The binder covered a patch of β-strands and adjoining loops on an archaeal putative ACR of the YggU family, where two leucines lay among polar and charged side chains. All structures and outcomes here were computed, and none was verified by measurement.

Target sequence: MEAIMNALIRTGKKKFGLSFDSENELLIIEITENPEKGKANKEIIKELKKFFKSEIELVSGLKSKKKRIKISLPKQEVLNLLNNTN

Starting 90-residue minibinder: SLIREIRRVMREVRRRMRRYGPLDPEVQDLLEDLFILLAKLEVRLERAERAGAGEAVLRRLRRVIRRAMLPIEIAEEQEEEVEREAEEAQ

Modelled complex:
């Protein structure tokens, strides 16, 4: 089973960051790359694969800071991992 | 009232985007606000589905979500076109 999560992307940061707005079920993703096309998306996919240890697909918003992301895990497991974030 | 707020922001997005374009800072702020409101409505839809809400209620929620996504999608397409034109002018 898989989950589709809404995400807001924040660019120009010193390091990758992942946080979660639980009320709106929004991923807040901080990246080091500028929003230039492939570089930002590659960083996002790479880091989310490391965090979730699953396949990651950008479903929409490929050139936008407002993205929808498919994670190949059940939604409850996605939420459990996000709620355990240090 | 969430649906009313979404509709209000949708109208303001459409008005300002038509006048100032998608790259206007206030248009971008409104699009982000709309995206966040839509995320909240999607949470409500999922909860309603799980709770066995009536088909009419679910159809209404899905329709509002689809309609509110349109300004976001239109802005994304316009932003891409502006970026493409800027790259060609270099």
């Amino acid at each position: 089973m898989e989950a589709i999560m809404n995400a807001l992307i924040r660019t120009g940061k010193k390091k990758f960051g992942l946080s979660f707005d639980s009320e709106n079920e929004l991923l807040i993703i901080e990246i080091t790359e500028n929003p230039e096309k492939g570089k930002a998306n590659k960083e996002i996919i790479k880091e989310l694969k490391k965090f979730f240890k699953s396949e990651i697909e950008l479903v929409s918003g490929l050139k936008s800071k407002k993205k929808r992301i498919k994670i190949s895990l059940p939604k409850q497991e996605v939420l459990n991992l996000l709620n355990n974030t240090n | 009232s969430l649906i009313r707020e979404i509709r209000r922001v949708m109208r303001e997005v459409r008005r300002r985007m038509r006048r100032y374009g998608p790259l206007d800072p206030e248009v971008q702020d409104l699009l982000e606000d709309l995206f966040i409101l839509l995320a909240k409505l999607e949470v409500r839809l999922e909860r309603a589905e799980r709770a066995g809400a009536g088909e009419a209620v679910l159809r209404r929620l899905r329709r509002v979500i689809r309609r509110a996504m349109l300004p976001i999608e239109i802005a994304e397409e316009q932003e891409e076109e502006v970026e493409r034109e800027a790259e060609e002018a270099q």

The binder's second helix crossed target Asn6, Leu8 and Leu26, forming salt bridges with Arg10, Glu23, Arg68 and Lys75. Its third helix rested on the target loop carrying Lys63 and Ser64. Each mutant was made from and compared with the working design, the best binder so far.

## Mutant 1

Tyrosine in place of Phe35, glutamine in place of Glu42 and lysine in place of Glu76 yielded a much looser predicted binder. Phe35 had nestled against both target leucines, and Glu42 had paired with target Arg68. An added hydroxyl or lost charge may have hurt, but no reliable pose emerged.

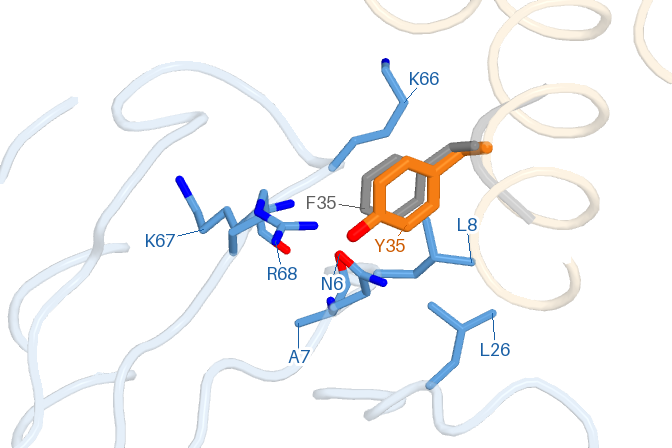
Tyrosine in place of Phe35, overlaid on the earlier pose near target Leu8 and Leu26 (old side chain gray, new orange, target blue). Here and below, any dashes link polar atoms that lie close in one sampled model; the description keeps to bonds found in a majority of the models.

## Mutant 2

The mutant with arginine in place of Glu32, asparagine in place of Glu42 and glutamine in place of Glu46 lost much predicted affinity. The acidic partners of target Arg10, Arg68 and Lys75 all disappeared, perhaps explaining why it could not be placed confidently.

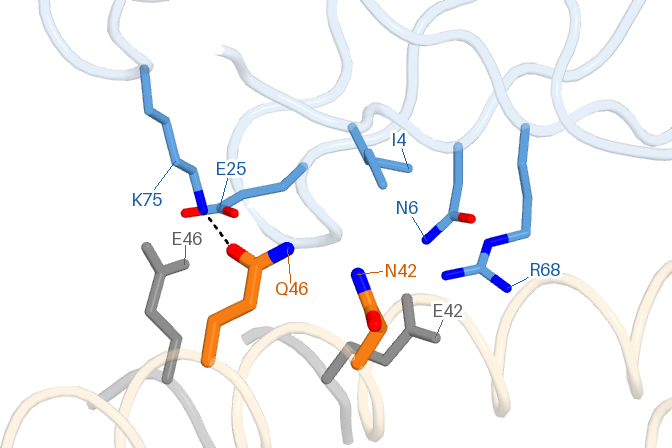
Glutamine in place of Glu46 and asparagine in place of Glu42, with target Asn6, Arg68 and Lys75.

## Mutant 3

With phenylalanine in place of Leu31, tyrosine in place of Phe35 and proline in place of Ala39, the prediction was, in a word, worse, and greatly so. Ala39 had sat against target Asn6, and proline could have distorted the helix there. The new contacts were uncertain.

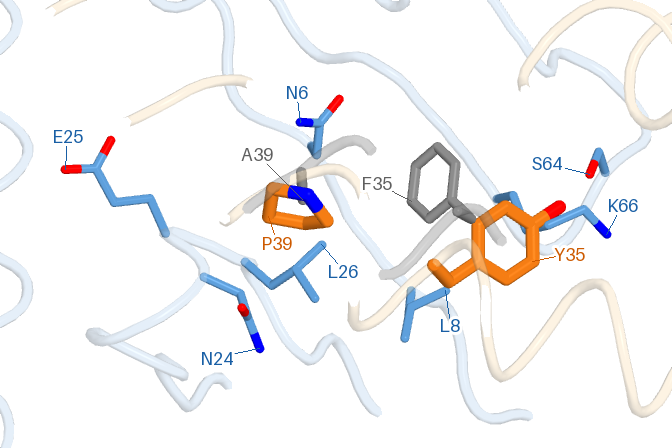
Tyrosine in place of Phe35 and proline in place of Ala39, overlaid on the earlier pose near target Asn6 and Leu8.

## Mutant 4

For serine in place of Phe35, glycine in place of Glu42 and tyrosine in place of Glu76, predicted binding was far lower. No dependable pose remained, plausibly because both the ring covering the target leucines and the carboxylate holding target Asn6 and Arg68 were gone.

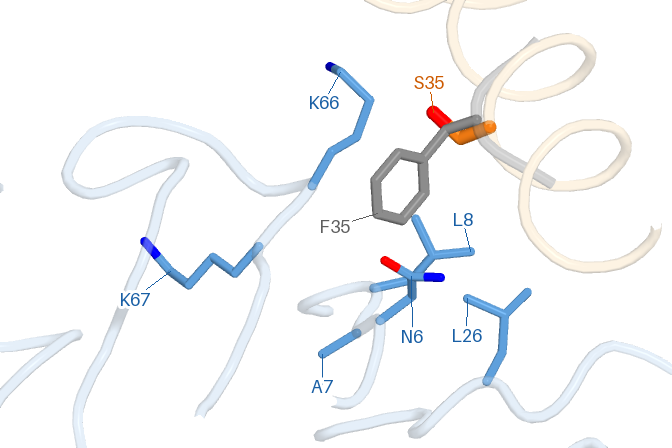
Serine in place of Phe35, overlaid on the earlier pose near target Leu8 and Leu26.

## Mutant 5

Tyrosine in place of Gln28, leucine in place of Glu76 and aspartate in place of Glu80 greatly loosened modelled binding. The glutamates had touched target Ser64 and Lys63. Leucine may have suited this polar loop poorly, though its placement was unresolved.

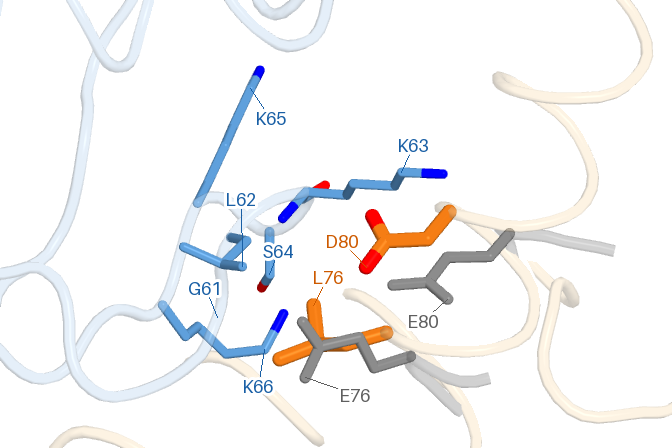
Leucine in place of Glu76 and aspartate in place of Glu80, overlaid on the earlier pose near target Lys63 and Ser64.

## Mutant 6

With histidine in place of Glu42, tyrosine in place of Val43 and lysine in place of Glu46, expected affinity fell sharply. Target Arg68 lost its acidic partner, and tyrosine may have crowded target Asn24 and Glu25, where valine had fitted. The resulting pose was unreliable.

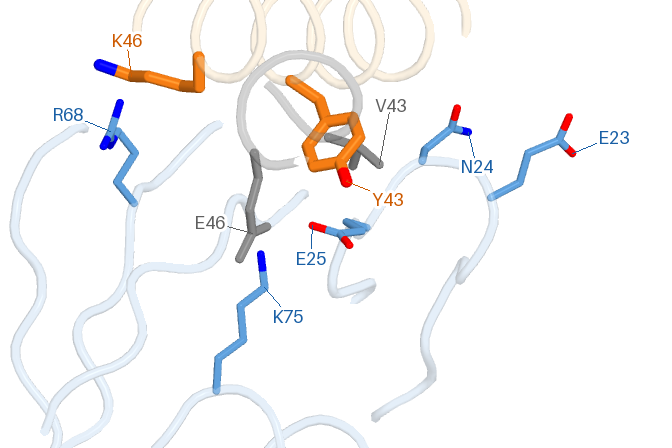
Tyrosine in place of Val43 and lysine in place of Glu46, with target Asn24, Glu25 and Lys75.

## Mutant 7

The computed verdict on phenylalanine in place of Ile36, isoleucine in place of Ala39 and glutamine in place of Ile72 was much worse. Ile36 and Ala39 had lain against target Leu8 and Asn6, so larger side chains possibly held the helix away. No convincing complex formed.

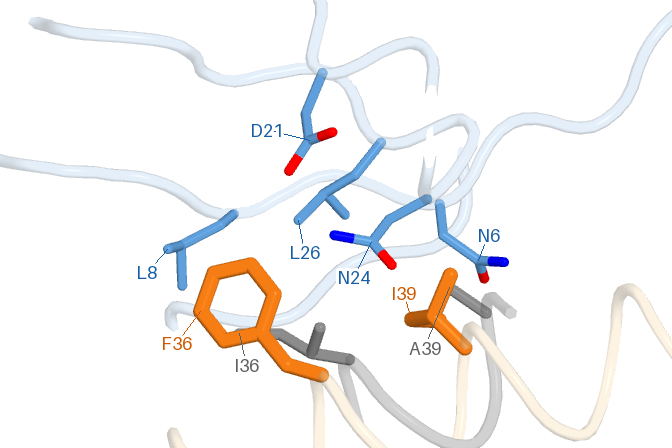
Phenylalanine in place of Ile36 and isoleucine in place of Ala39, with target Asn6 and Leu8.

## Mutant 8

For isoleucine in place of Val43 and alanine in place of Glu80, computed binding was much lower. One substitution added bulk beside target Asn24 and Glu25, and the other shortened a side chain touching target Lys63. These modest changes did not clearly explain the loss of a trustworthy pose.

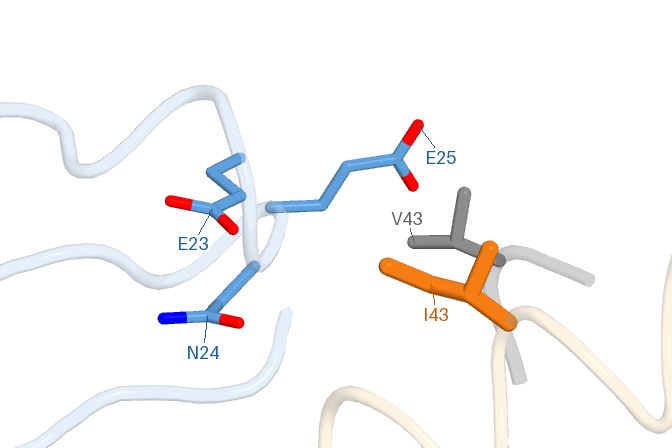
Isoleucine in place of Val43, with target Glu23, Asn24 and Glu25.

## Mutant 9

Serine in place of Glu32, arginine in place of Lys40 and arginine in place of Glu87 gave a far weaker predicted binder. Its position was uncertain. Arginine preserved the charge that Lys40 had offered target Glu23, but serine could not reproduce the salt bridge to target Arg10.

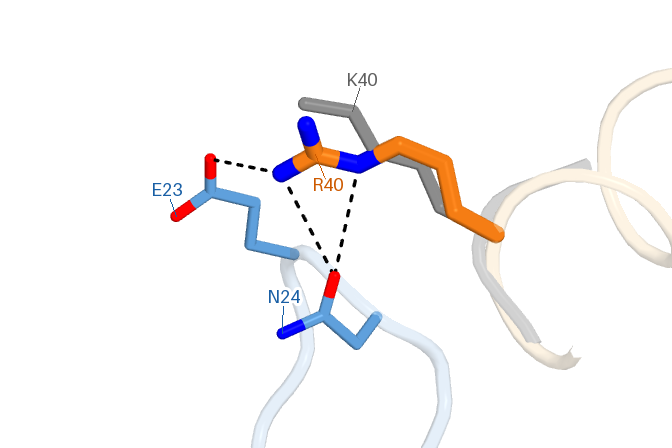
Arginine in place of Lys40, with target Glu23 and Asn24.

## Mutant 10

The mutant carrying arginine in place of Val43 and threonine in place of Glu46 shed much of its modelled affinity. It found no clear pose. Arginine may have been too large beside target Asn24 and Glu25, while threonine offered no charge to target Lys75 or Glu25.

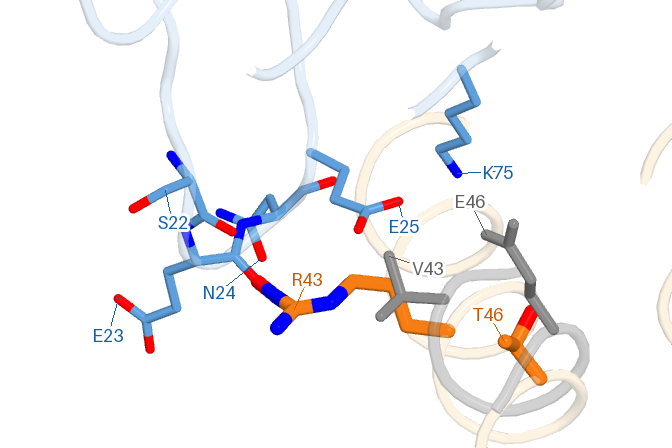
Arginine in place of Val43 and threonine in place of Glu46, with target Asn24, Glu25 and Lys75.

## Mutant 11

Glutamate in place of Arg15, valine in place of Met17 and arginine in place of Gln28 were, in short, predicted to be far worse. Only Gln28 had even grazed the target, at Lys66. Charge repulsion there was possible, but the contacts explained little and the new pose was doubtful.

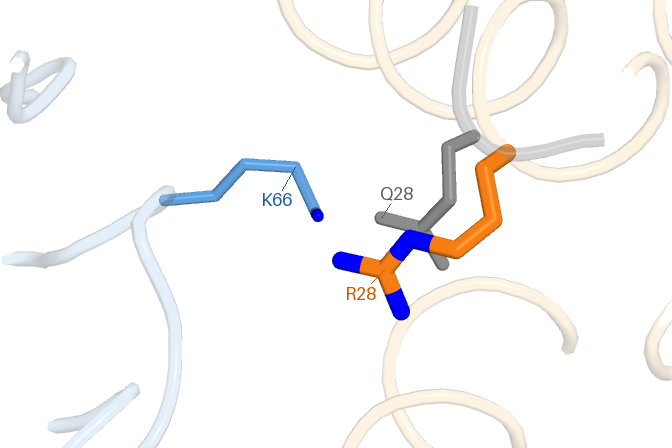
Arginine in place of Gln28, overlaid on the earlier pose near target Lys66.

## Mutant 12

For glycine in place of Glu32, histidine in place of Phe35 and phenylalanine in place of Glu42, expected binding was far lower. Gly32 only brushed target Leu8 and Arg10. His35 kept target Leu8 and Lys66 but lost Asn6 and Leu26, and Phe42 found no lasting partner.

The binder shifted, hydrogen bonding through Gln28 to target Thr11 and Lys65, and through the Asp29 backbone to target Arg10. These gains apparently did not compensate, and binder Ala39, Lys40 and Val43 also lost contacts.

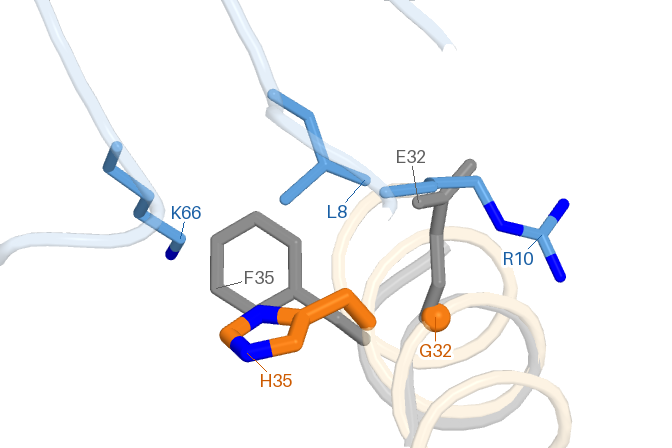
Histidine in place of Phe35 and glycine in place of Glu32, with the old binder overlaid on the new pose near target Leu8, Arg10 and Lys66.

## Mutant 13

Alanine in place of Glu32 and arginine in place of Glu80 yielded much looser computed binding. Alanine removed the bridge to target Arg10, and arginine may have repelled target Lys63, although no reliable structure could confirm this.

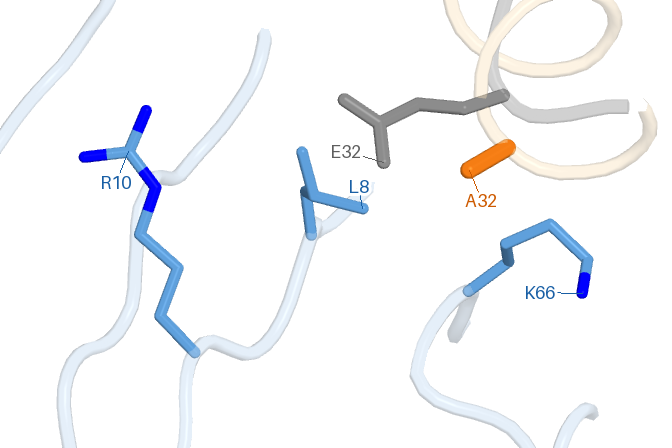
Alanine in place of Glu32, with target Leu8 and Arg10.

## Mutant 14

With isoleucine in place of Glu32 and alanine in place of Gln78, predicted affinity dropped steeply, and the pose became uncertain. Gln78 had made no consistent contact, so suspicion fell on the lost bridge to target Arg10. The starting sequence remained the working design.

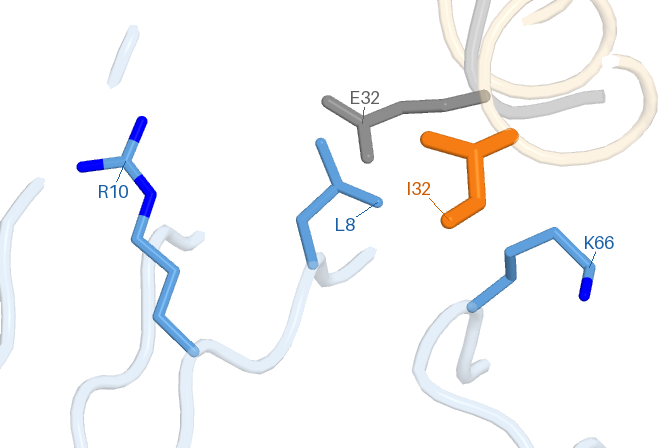
Isoleucine in place of Glu32, with target Leu8 and Arg10.

## Mutant 15

For phenylalanine in place of Pro71 and histidine in place of Glu80, the prediction was, in a word, better. His80 still lay against target Lys63, while position 71 made no stable contact before or after. Binder Glu76 traded packing against target Ser64 for a salt bridge to Lys66, and binder Glu46 lost its packing against target Lys75 but kept their bridge. Removing proline may have regularized the third helix, though neither substitution was tested alone. Both entered the working design.

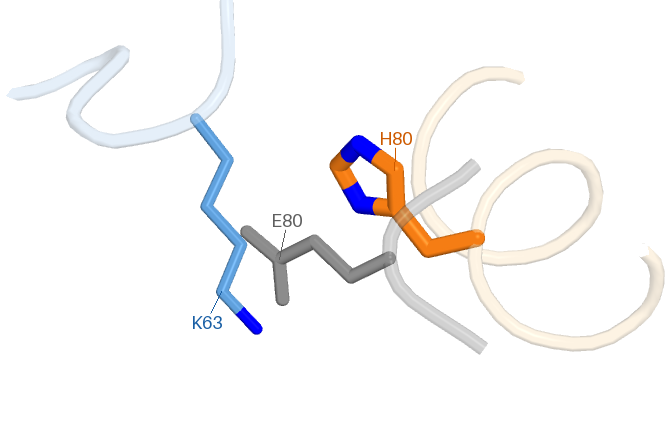
Histidine in place of Glu80, with target Lys63.

## Mutant 16

The mutant with arginine in place of Glu46, glutamate in place of Arg59 and phenylalanine in place of Met69 gained predicted affinity. Glu46 had bridged to target Lys75 while lying near the like-charged Glu25. Arg46 reversed this, pairing with Glu25 while lying near Lys75, possibly a favorable exchange. Phe69 rested against target Arg68 as methionine had, and its ring may have suited arginine's flat, charged group. Position 59 had no regular target partner. All three substitutions were kept, with their separate contributions unknown.

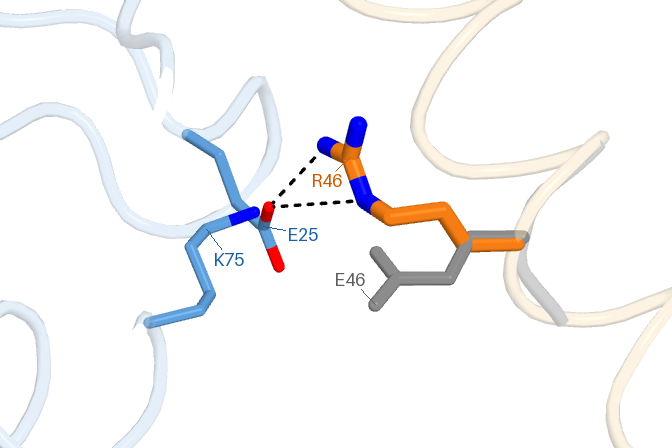
Arginine in place of Glu46, with target Glu25 and Lys75.

## What the predictions favored

The best design overall combined the substitutions of mutants 15 and 16: SLIREIRRVMREVRRRMRRYGPLDPEVQDLLEDLFILLAKLEVRLRRAERAGAGEAVLERLRRVIRRAFLFIEIAEEQEHEVEREAEEAQ

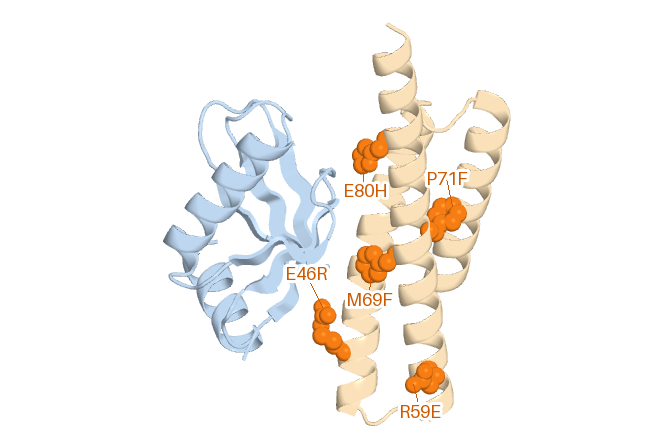
The final complex, with the target pale blue, the binder pale orange and side chains differing from the start as orange spheres.

Substitutions always came in groups, so preferences at single positions were inferences. On the second helix, the predictions favored hydrophobic Phe35 and Ile36 over target Leu8, small Ala39 against target Asn6, and compact Val43 beside target Asn24 and Glu25. Complementary charges surrounded this center: binder Glu32, Lys40, Glu42 and Arg46 paired with target Arg10, Glu23, Arg68 and Glu25, respectively.

On the third helix, they favored aromatic Phe69 against target Arg68, acidic Glu76 engaging target Ser64 and Lys66, and His80 hydrogen bonding to the backbone of target Lys63. The changes to avoid, on this evidence, were removing the acids at binder positions 32 and 42, replacing Phe35 with something smaller or more polar, adding bulk at 36, 39 or 43, and putting proline within a contacting helix.